Following a nanobody design against ribosomal protein uL18

The starting design is a nanobody of 121 residues with no well-defined seat on its target, the large ribosomal subunit protein uL18 from Campylobacterales. All structures and binding effects described here are inferred by computation rather than observed in experiments.

The target sequence is: MSGTAEKPRVSIFKSNKYISAQAINDVEGRTLAAVSSQTMGLGGNKEGAVKVAAEFASKLKAAGIETVVYDRNGYLYHGVVAAFADALRENGIKL

The starting nanobody is: EVQLVESGGGLVQAGGSLRLSCAASGRTSRLYAMGWFRQAPGKERTFVARILLSDGNTYYADSVKGRFTISRDNAKNTVYLQMNSLKPEDTAIYYCAAREYYSTVLEYDYWGQGTQVTVSS

Modelled complex:
């Protein structure tokens, strides 16, 4: 599971209170961008995940990134994790 | 290093049109995307549109979609922003920006000095 500058790896992290995500260029070992429900004043629930994903997708698309590799970071694909991914797709990101 | 020079700004009546140009010079072979941002008086700079230099794929902010068209001339390293159906809310300094393939951030790497667009009612 490897990301590039043009097709970065989007890795999520979920805590009891918050959800966050990073876009990672694994070739250069760099984080291109990060978003967090905490910094947006949102919770780590499905509603927060949808709003965080919309903000993240806007940043990615403006930078010319339309396709990502989604890294669930070991979480099961349901709930908040699925809501985040679905919201990225709804906002025009291919994953 | 890349230099970006904007032109084509000016005063126009609401409903009118303007075409902005952005000429890129220097090490342009490394550029991935070029685009336009704008900054209204007293506000933060916001995204307008961008075009990918590899395949011409475009992306627009919702506020300008259907009214603005971004295009390019590969032979001249020039990107254009055709602005139709202009509104007073489009009044801003318009900045050309460019992003490299190997950028370490999502933000654009190079910026022009800006060109003023004023839309009167």
């Amino acid at each position: 599971m490897s990301g590039t500058a043009e097709k970065p790896r989007v890795s999520i992290f979920k805590s009891n209170k918050y959800i966050s995500a990073q876009a990672i260029n694994d070739v250069e070992g760099r984080t291109l961008a990060a978003v967090s429900s905490q910094t947006m004043g949102l919770g780590g629930n499905k509603e927060g995940a949808v709003k965080v994903a919309a903000e993240f997708a806007s940043k990615l698309k403006a930078a010319g990134i339309e396709t990502v590799v989604y890294d669930r970071n070991g979480y099961l694909y349901h709930g908040v994790v699925a809501a985040f991914a679905d919201a990225l797709r709804e906002n025009g990101i291919k994953l | 290093e890349v230099q970006l020079v904007e032109s084509g700004g000016g005063l126009v009546q609401a409903g009118g049109s303007l075409r902005l140009s952005c000429a890129a010079s220097g090490r342009t072979s490394r550029l991935y995307a070029m685009g336009w941002f704008r900054q209204a008086p007293g506000k933060e700079r916001t995204f307008v549109a961008r075009i990918l230099l590899s395949d011409g794929n475009t992306y627009y902010a919702d506020s300008v979609k259907g009214r603005f068209t971004i295009s390019r001339d590969n032979a001249k390293n020039t990107v254009y922003l055709q602005m139709n159906s202009l509104k007073p809310e489009d009044t801003a300094i318009y900045y050309c920006a460019a992003r490299e393939y190997y950028s370490t951030v999502l933000e654009y790497d190079y910026w022009g000095q800006g060109t003023q667009v004023t839309v009167s009612s």

Numbering runs sequentially along each chain, without an antibody scheme. Mutations always belong to the binder, whose three recognition loops are CDR1, CDR2 and CDR3.

Trial 1 makes R50F + Y102F, removing a positive charge from CDR2 and a hydroxyl from CDR3. Neither original residue has an identifiable partner. With these applied, binding is predicted to be reduced. The variant also lacks a settled position, so contacts cannot explain the loss.

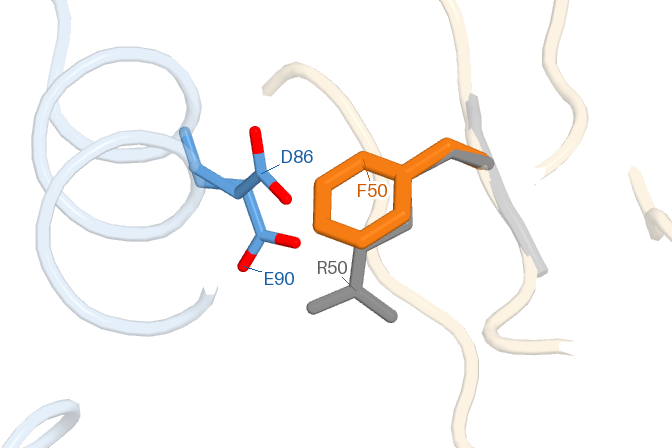
R50F near target D86 and E90, with the old binder laid onto the new pose, the old side chain gray, the new one orange and target residues blue. In every panel, a dashed line is a polar contact in that particular model; the discussion ignores those that don't recur across predictions.

Trial 2 returns to the start for L52M + Y59H, at two CDR2 positions whose contacts are unknown. Predicted affinity decreases. Methionine is more flexible than leucine and histidine smaller than tyrosine, but no dependable binding arrangement emerges.

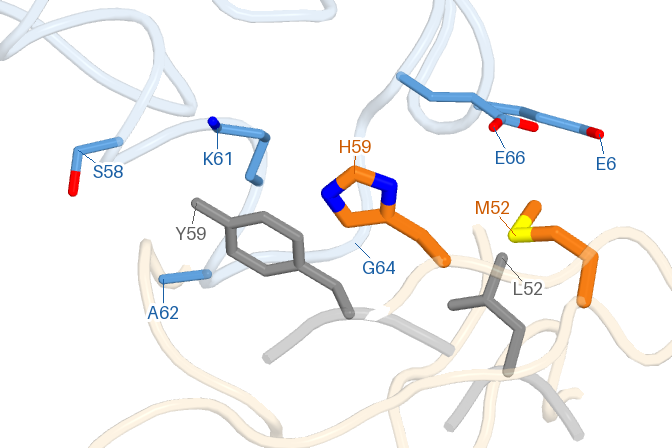
L52M + Y59H, with target residues including K61, A62, G64 and E66.

Trial 3 tries S103P + L106I in CDR3, again without known partners. The binder is now expected to bind less readily than the start, and its placement stays uncertain. Proline and isoleucine both restrict the backbone, which might disfavor a useful loop shape.

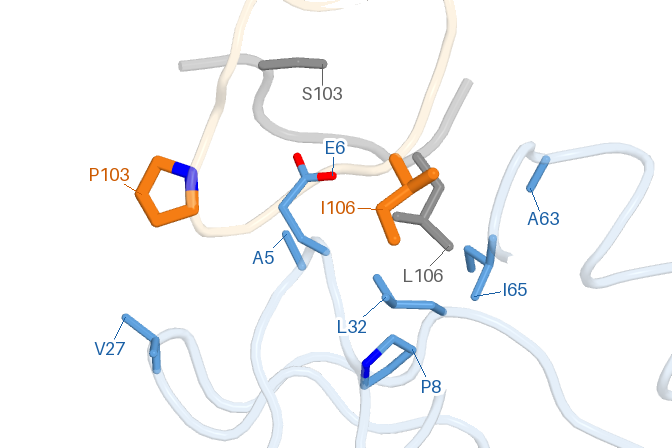
S103P + L106I near target A5, L32, A63 and I65, with the old binder laid onto the new pose.

Trial 4 introduces L106Y + Y108K, exchanging a CDR3 leucine for a ring and a nearby ring for a positive charge. The computed verdict is a loss against the start. Neither version sits definitely enough to show why.

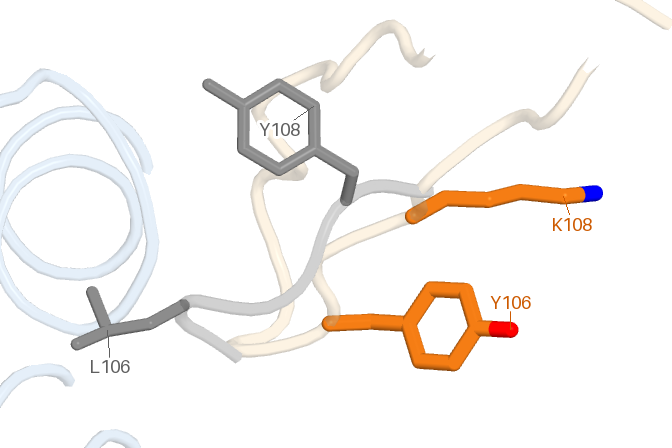
L106Y + Y108K, with the old binder laid onto the new pose and no target residue close enough to draw.

Trial 5 makes R99K + Y101F, conservative CDR3 substitutions that preserve a charge and an aromatic ring. Our model suggests that they hinder recognition of the target. Both reduce hydrogen-bonding capacity, although no particular lost bond can be identified.

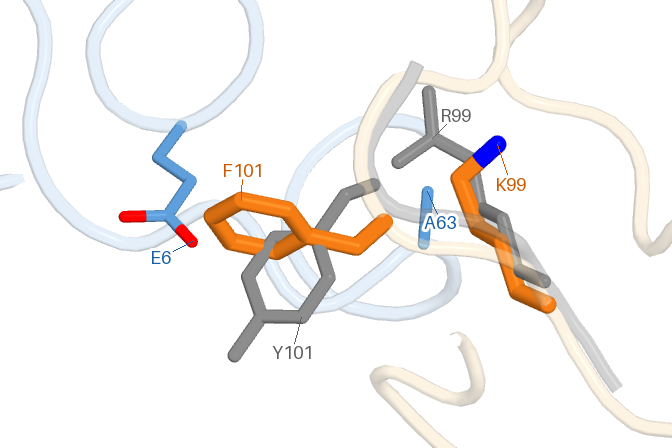
R99K + Y101F, with target E6 and A63.

Trial 6 changes the same starting residues with R99Y + Y101I, removing the charge at one and the ring at the other. With this pair applied, modelled binding is reduced. There is still no reliable interface to interpret.

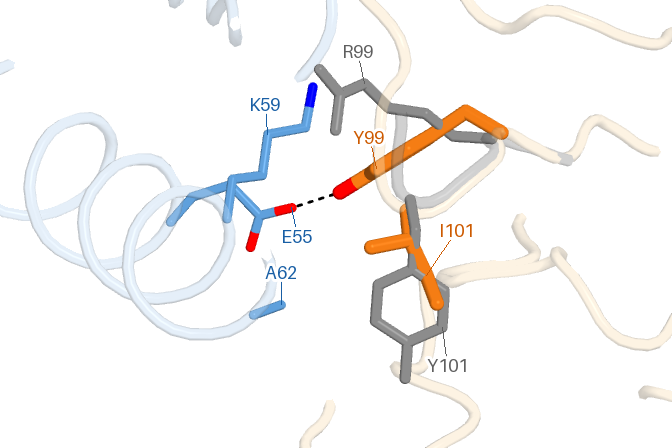
R99Y + Y101I near target E55, K59 and A62, with the old binder laid onto the new pose.

Trial 7 tests R99P + Y101F, placing a rigid proline early in CDR3. Relative to the start, predicted affinity decreases. The binder remains unplaced, and either mutation could be responsible.

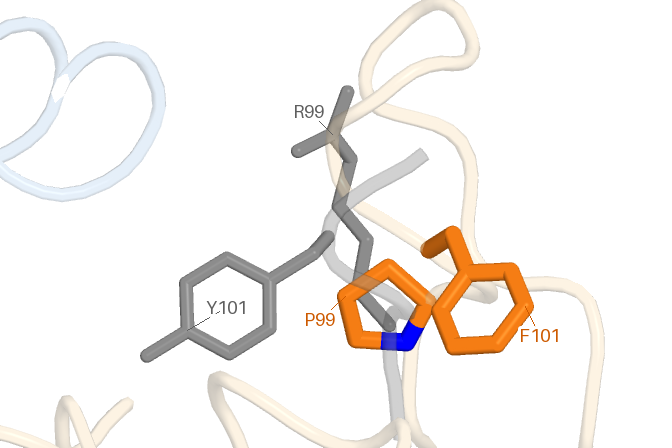
R99P + Y101F, with the old binder laid onto the new pose and no target residue within drawing range.

Trial 8 combines L52Y + Y102D, adding bulk to CDR2 and a negative charge to CDR3. This variant is expected to bind less readily. Its contacts are too uncertain to supply a reason.

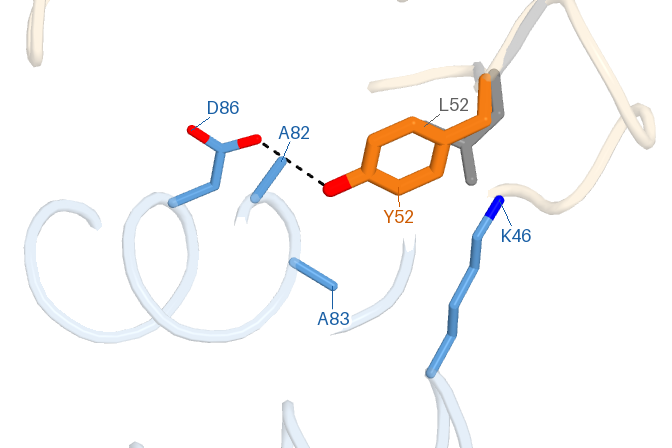
L52Y near target K46, A82, A83 and D86, with the old binder laid onto the new pose.

Trial 9 makes R50K + L106G, keeping a positive charge in CDR2 while deleting a hydrophobic side chain from CDR3. The predicted verdict is a loss, again without a clear docking position. The start remains the best design so far.

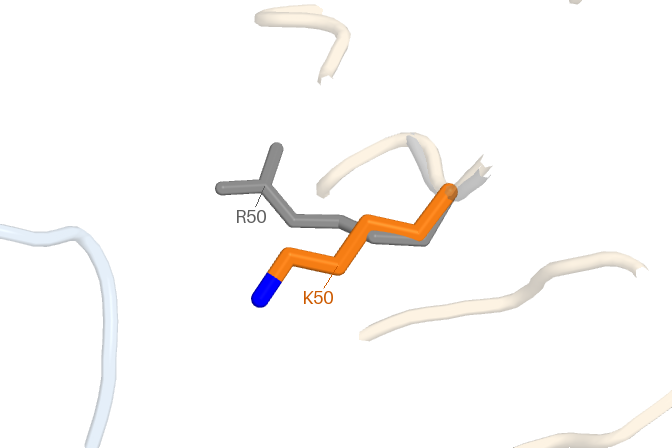
R50K, with the old binder laid onto the new pose and no target residue near enough to show.

Trial 10 introduces S103A + V105N at two CDR3 positions with no established partners. Our model suggests that this enhances recognition, and both mutations are carried forward. The binder now has a definable position, in which its A103 grazes target A5 and L32 and its N105 brushes that same L32, a strand residue. Such light contacts hardly explain the gain. The pair may instead help CDR3 adopt a suitable shape.

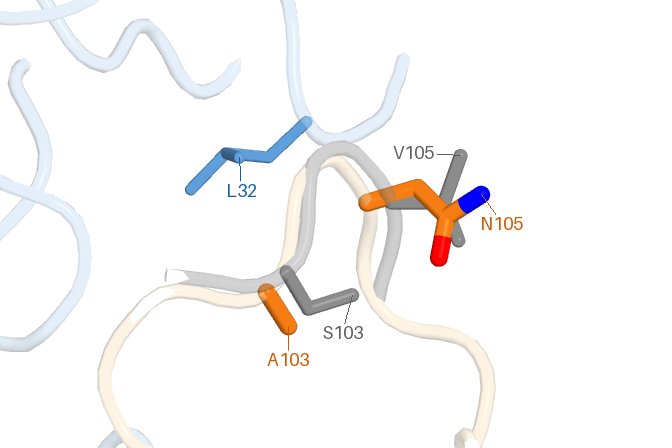
S103A + V105N, with target L32.

Trial 11 adds L52K + N57L in CDR2. Beforehand, binder L52 rests against target G64 and binder N57 just reaches target E66, both in a loop following a helix. With the pair applied, predicted binding is enhanced, making this the best design so far. K52 keeps the contact with target G64, while L57 lies more fully against target E66. Leucine can cover the hydrocarbon portion of a glutamate, and a positive lysine plausibly suits this acidic neighborhood, but their contributions cannot be separated.

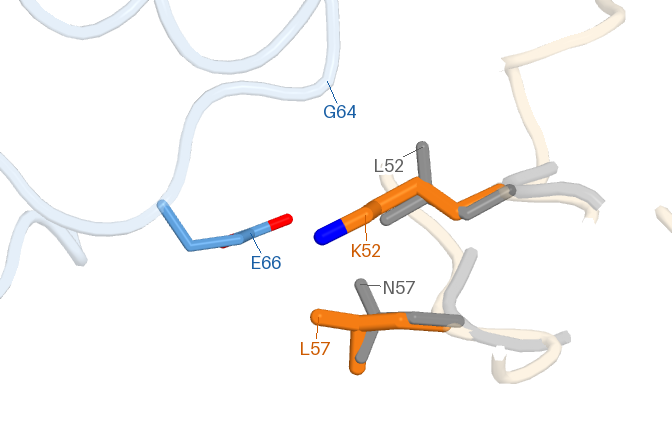
L52K + N57L, with target G64 and E66.

Trial 12 tests R50A + A103S. Binder R50 forms a salt bridge with target E66, hydrogen-bonds to the backbone of target K61 and lies against target A62 and G64. Binder A103 only skims target L32. Compared with the best design so far, predicted affinity decreases sharply, and the pair is dropped. The binder no longer has a clear seat. Alanine cannot reproduce arginine's reach, charge or hydrogen bonding, which is a tempting explanation. However, restoring serine also undoes half of trial 10 and may share the blame.

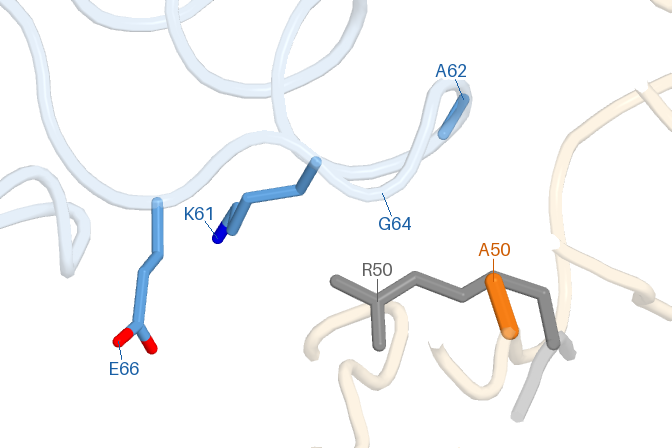
R50A, with target K61, A62, G64 and E66.

Trial 13 makes Y101R + L106F. Binder Y101 leans on target E6, while binder L106 nestles between a target strand, at L32 and A33, and the helix, at K59, L60 and A63. The variant is expected to bind far less readily and is set aside. Its position becomes indeterminate. A rigid phenyl ring may fit poorly into the largely hydrophobic patch that leucine occupies. Arginine might seem a natural partner for target E6, but any such attraction fails to rescue this pair.

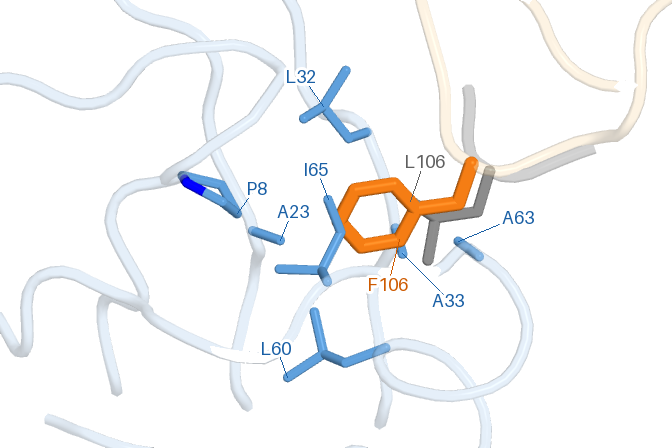
L106F, with target residues including L32, A33, L60, A63 and I65.

Trial 14 tries Y32S + L106Y. In CDR1, binder Y32 contacts target E6 and G64 and hydrogen-bonds to the G64 backbone, while binder L106 occupies the patch just described. The computed verdict is a large loss, so neither mutation is kept. Once more the binder has no dependable placement. Serine probably cannot span the distance that Y32 covers, and tyrosine at 106 would bring bulk and a hydroxyl to a greasy surface. Either could be costly.

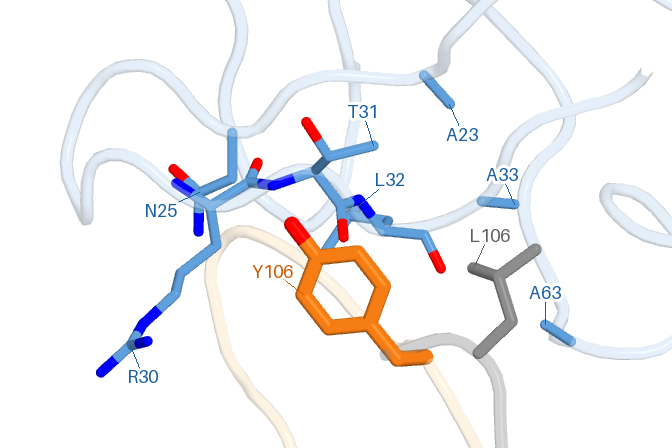
L106Y near target N25, L32, A33 and A63, with the variant laid onto the earlier design's pose.

Trial 15 introduces A33L + Y102R, in CDR1 and CDR3 respectively. Neither original residue touches the target consistently. Our model suggests that the pair greatly enhances recognition, and it becomes the best design so far. Binder L33 now presses against target A63 and G64, where the helix ends, while binder R102 only brushes target A5.

Other contacts shift too. Binder K52 gains a salt bridge with target E66, binder Y101 gains a hydrogen bond to the backbone of target E6, and the backbone of binder A103 hydrogen-bonds to target N25. Meanwhile, binder R50, R99 and L106 lose their packing against target G64, A63 and A33, respectively. The larger leucine may fill a gap and settle the loops into better polar contacts, though the arginine could also contribute.

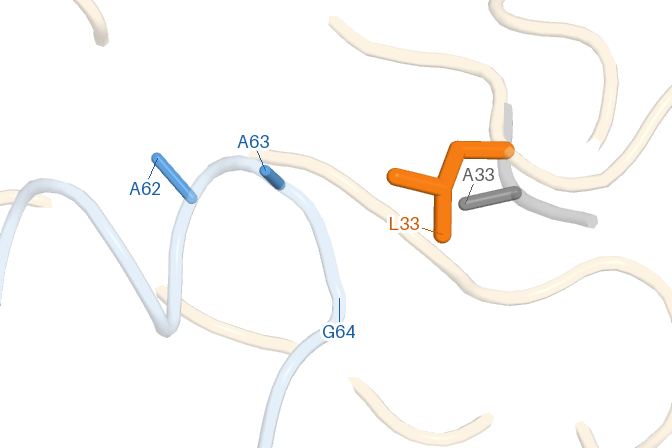
A33L, with target A62, A63 and G64.

Trial 16 makes E100D + T104D in CDR3. Binder E100 has no consistent partner, and binder T104 rests on the target strand residue R30. With these applied, binding is predicted to be reduced, and they are discarded. D100 still makes no lasting contact, and D104 lies against target R30 without forming a salt bridge. Binder L106 regains target A33, but the salt bridge from K52 to target E66 and the hydrogen bond from Y101 to the target E6 backbone disappear. The pair may shift the binder enough to disturb bonds elsewhere, a reminder that adjacent opposite charges do not guarantee a benefit.

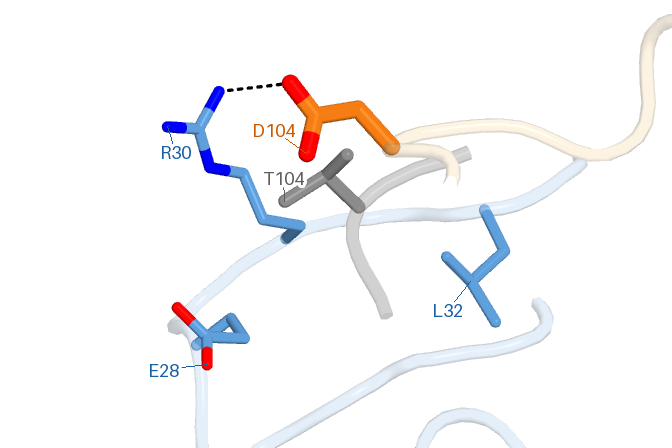
T104D, with target E28, R30 and L32.

The best design overall comes from trial 15 and carries A33L + L52K + N57L + Y102R + S103A + V105N. It is predicted to bind far better than the start, with moderate confidence in its modelled interface.

Its sequence is: EVQLVESGGGLVQAGGSLRLSCAASGRTSRLYLMGWFRQAPGKERTFVARIKLSDGLTYYADSVKGRFTISRDNAKNTVYLQMNSLKPEDTAIYYCAAREYRATNLEYDYWGQGTQVTVSS

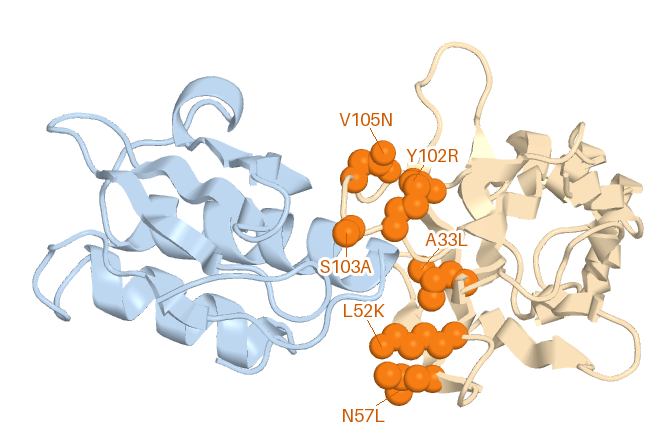
The whole final complex, with the target pale blue, the binder pale orange and side chains that differ from the start as orange spheres.

The predictions favor a binder that surrounds the end of the target's helix and the following loop, from K61 to E66. Long, positive side chains at binder positions 50 and 52 pair with target E66, and a leucine at 57 lies against it. Binder R50 and Y108 hydrogen-bond to the target backbone at K61 and A62, respectively, and binder Y32 and K52 do so at G64. Hydrophobic cover comes from binder L33 over target A63 and G64, and from the rings of binder Y59 and framework residue F47 beside target A62.

In CDR3, the predictions favor a tyrosine at 101 that hydrogen-bonds with target E6, a small alanine at 103 near target N25 and E28, a neutral threonine at 104 against target R30, and a leucine at 106 among target L32, A63 and I65. They argue against shortening binder R50 or Y32, replacing binder Y101, making position 104 acidic, or exchanging L106, particularly for an aromatic residue. Because every mutation is tested with a partner, each of these single-position preferences remains an inference.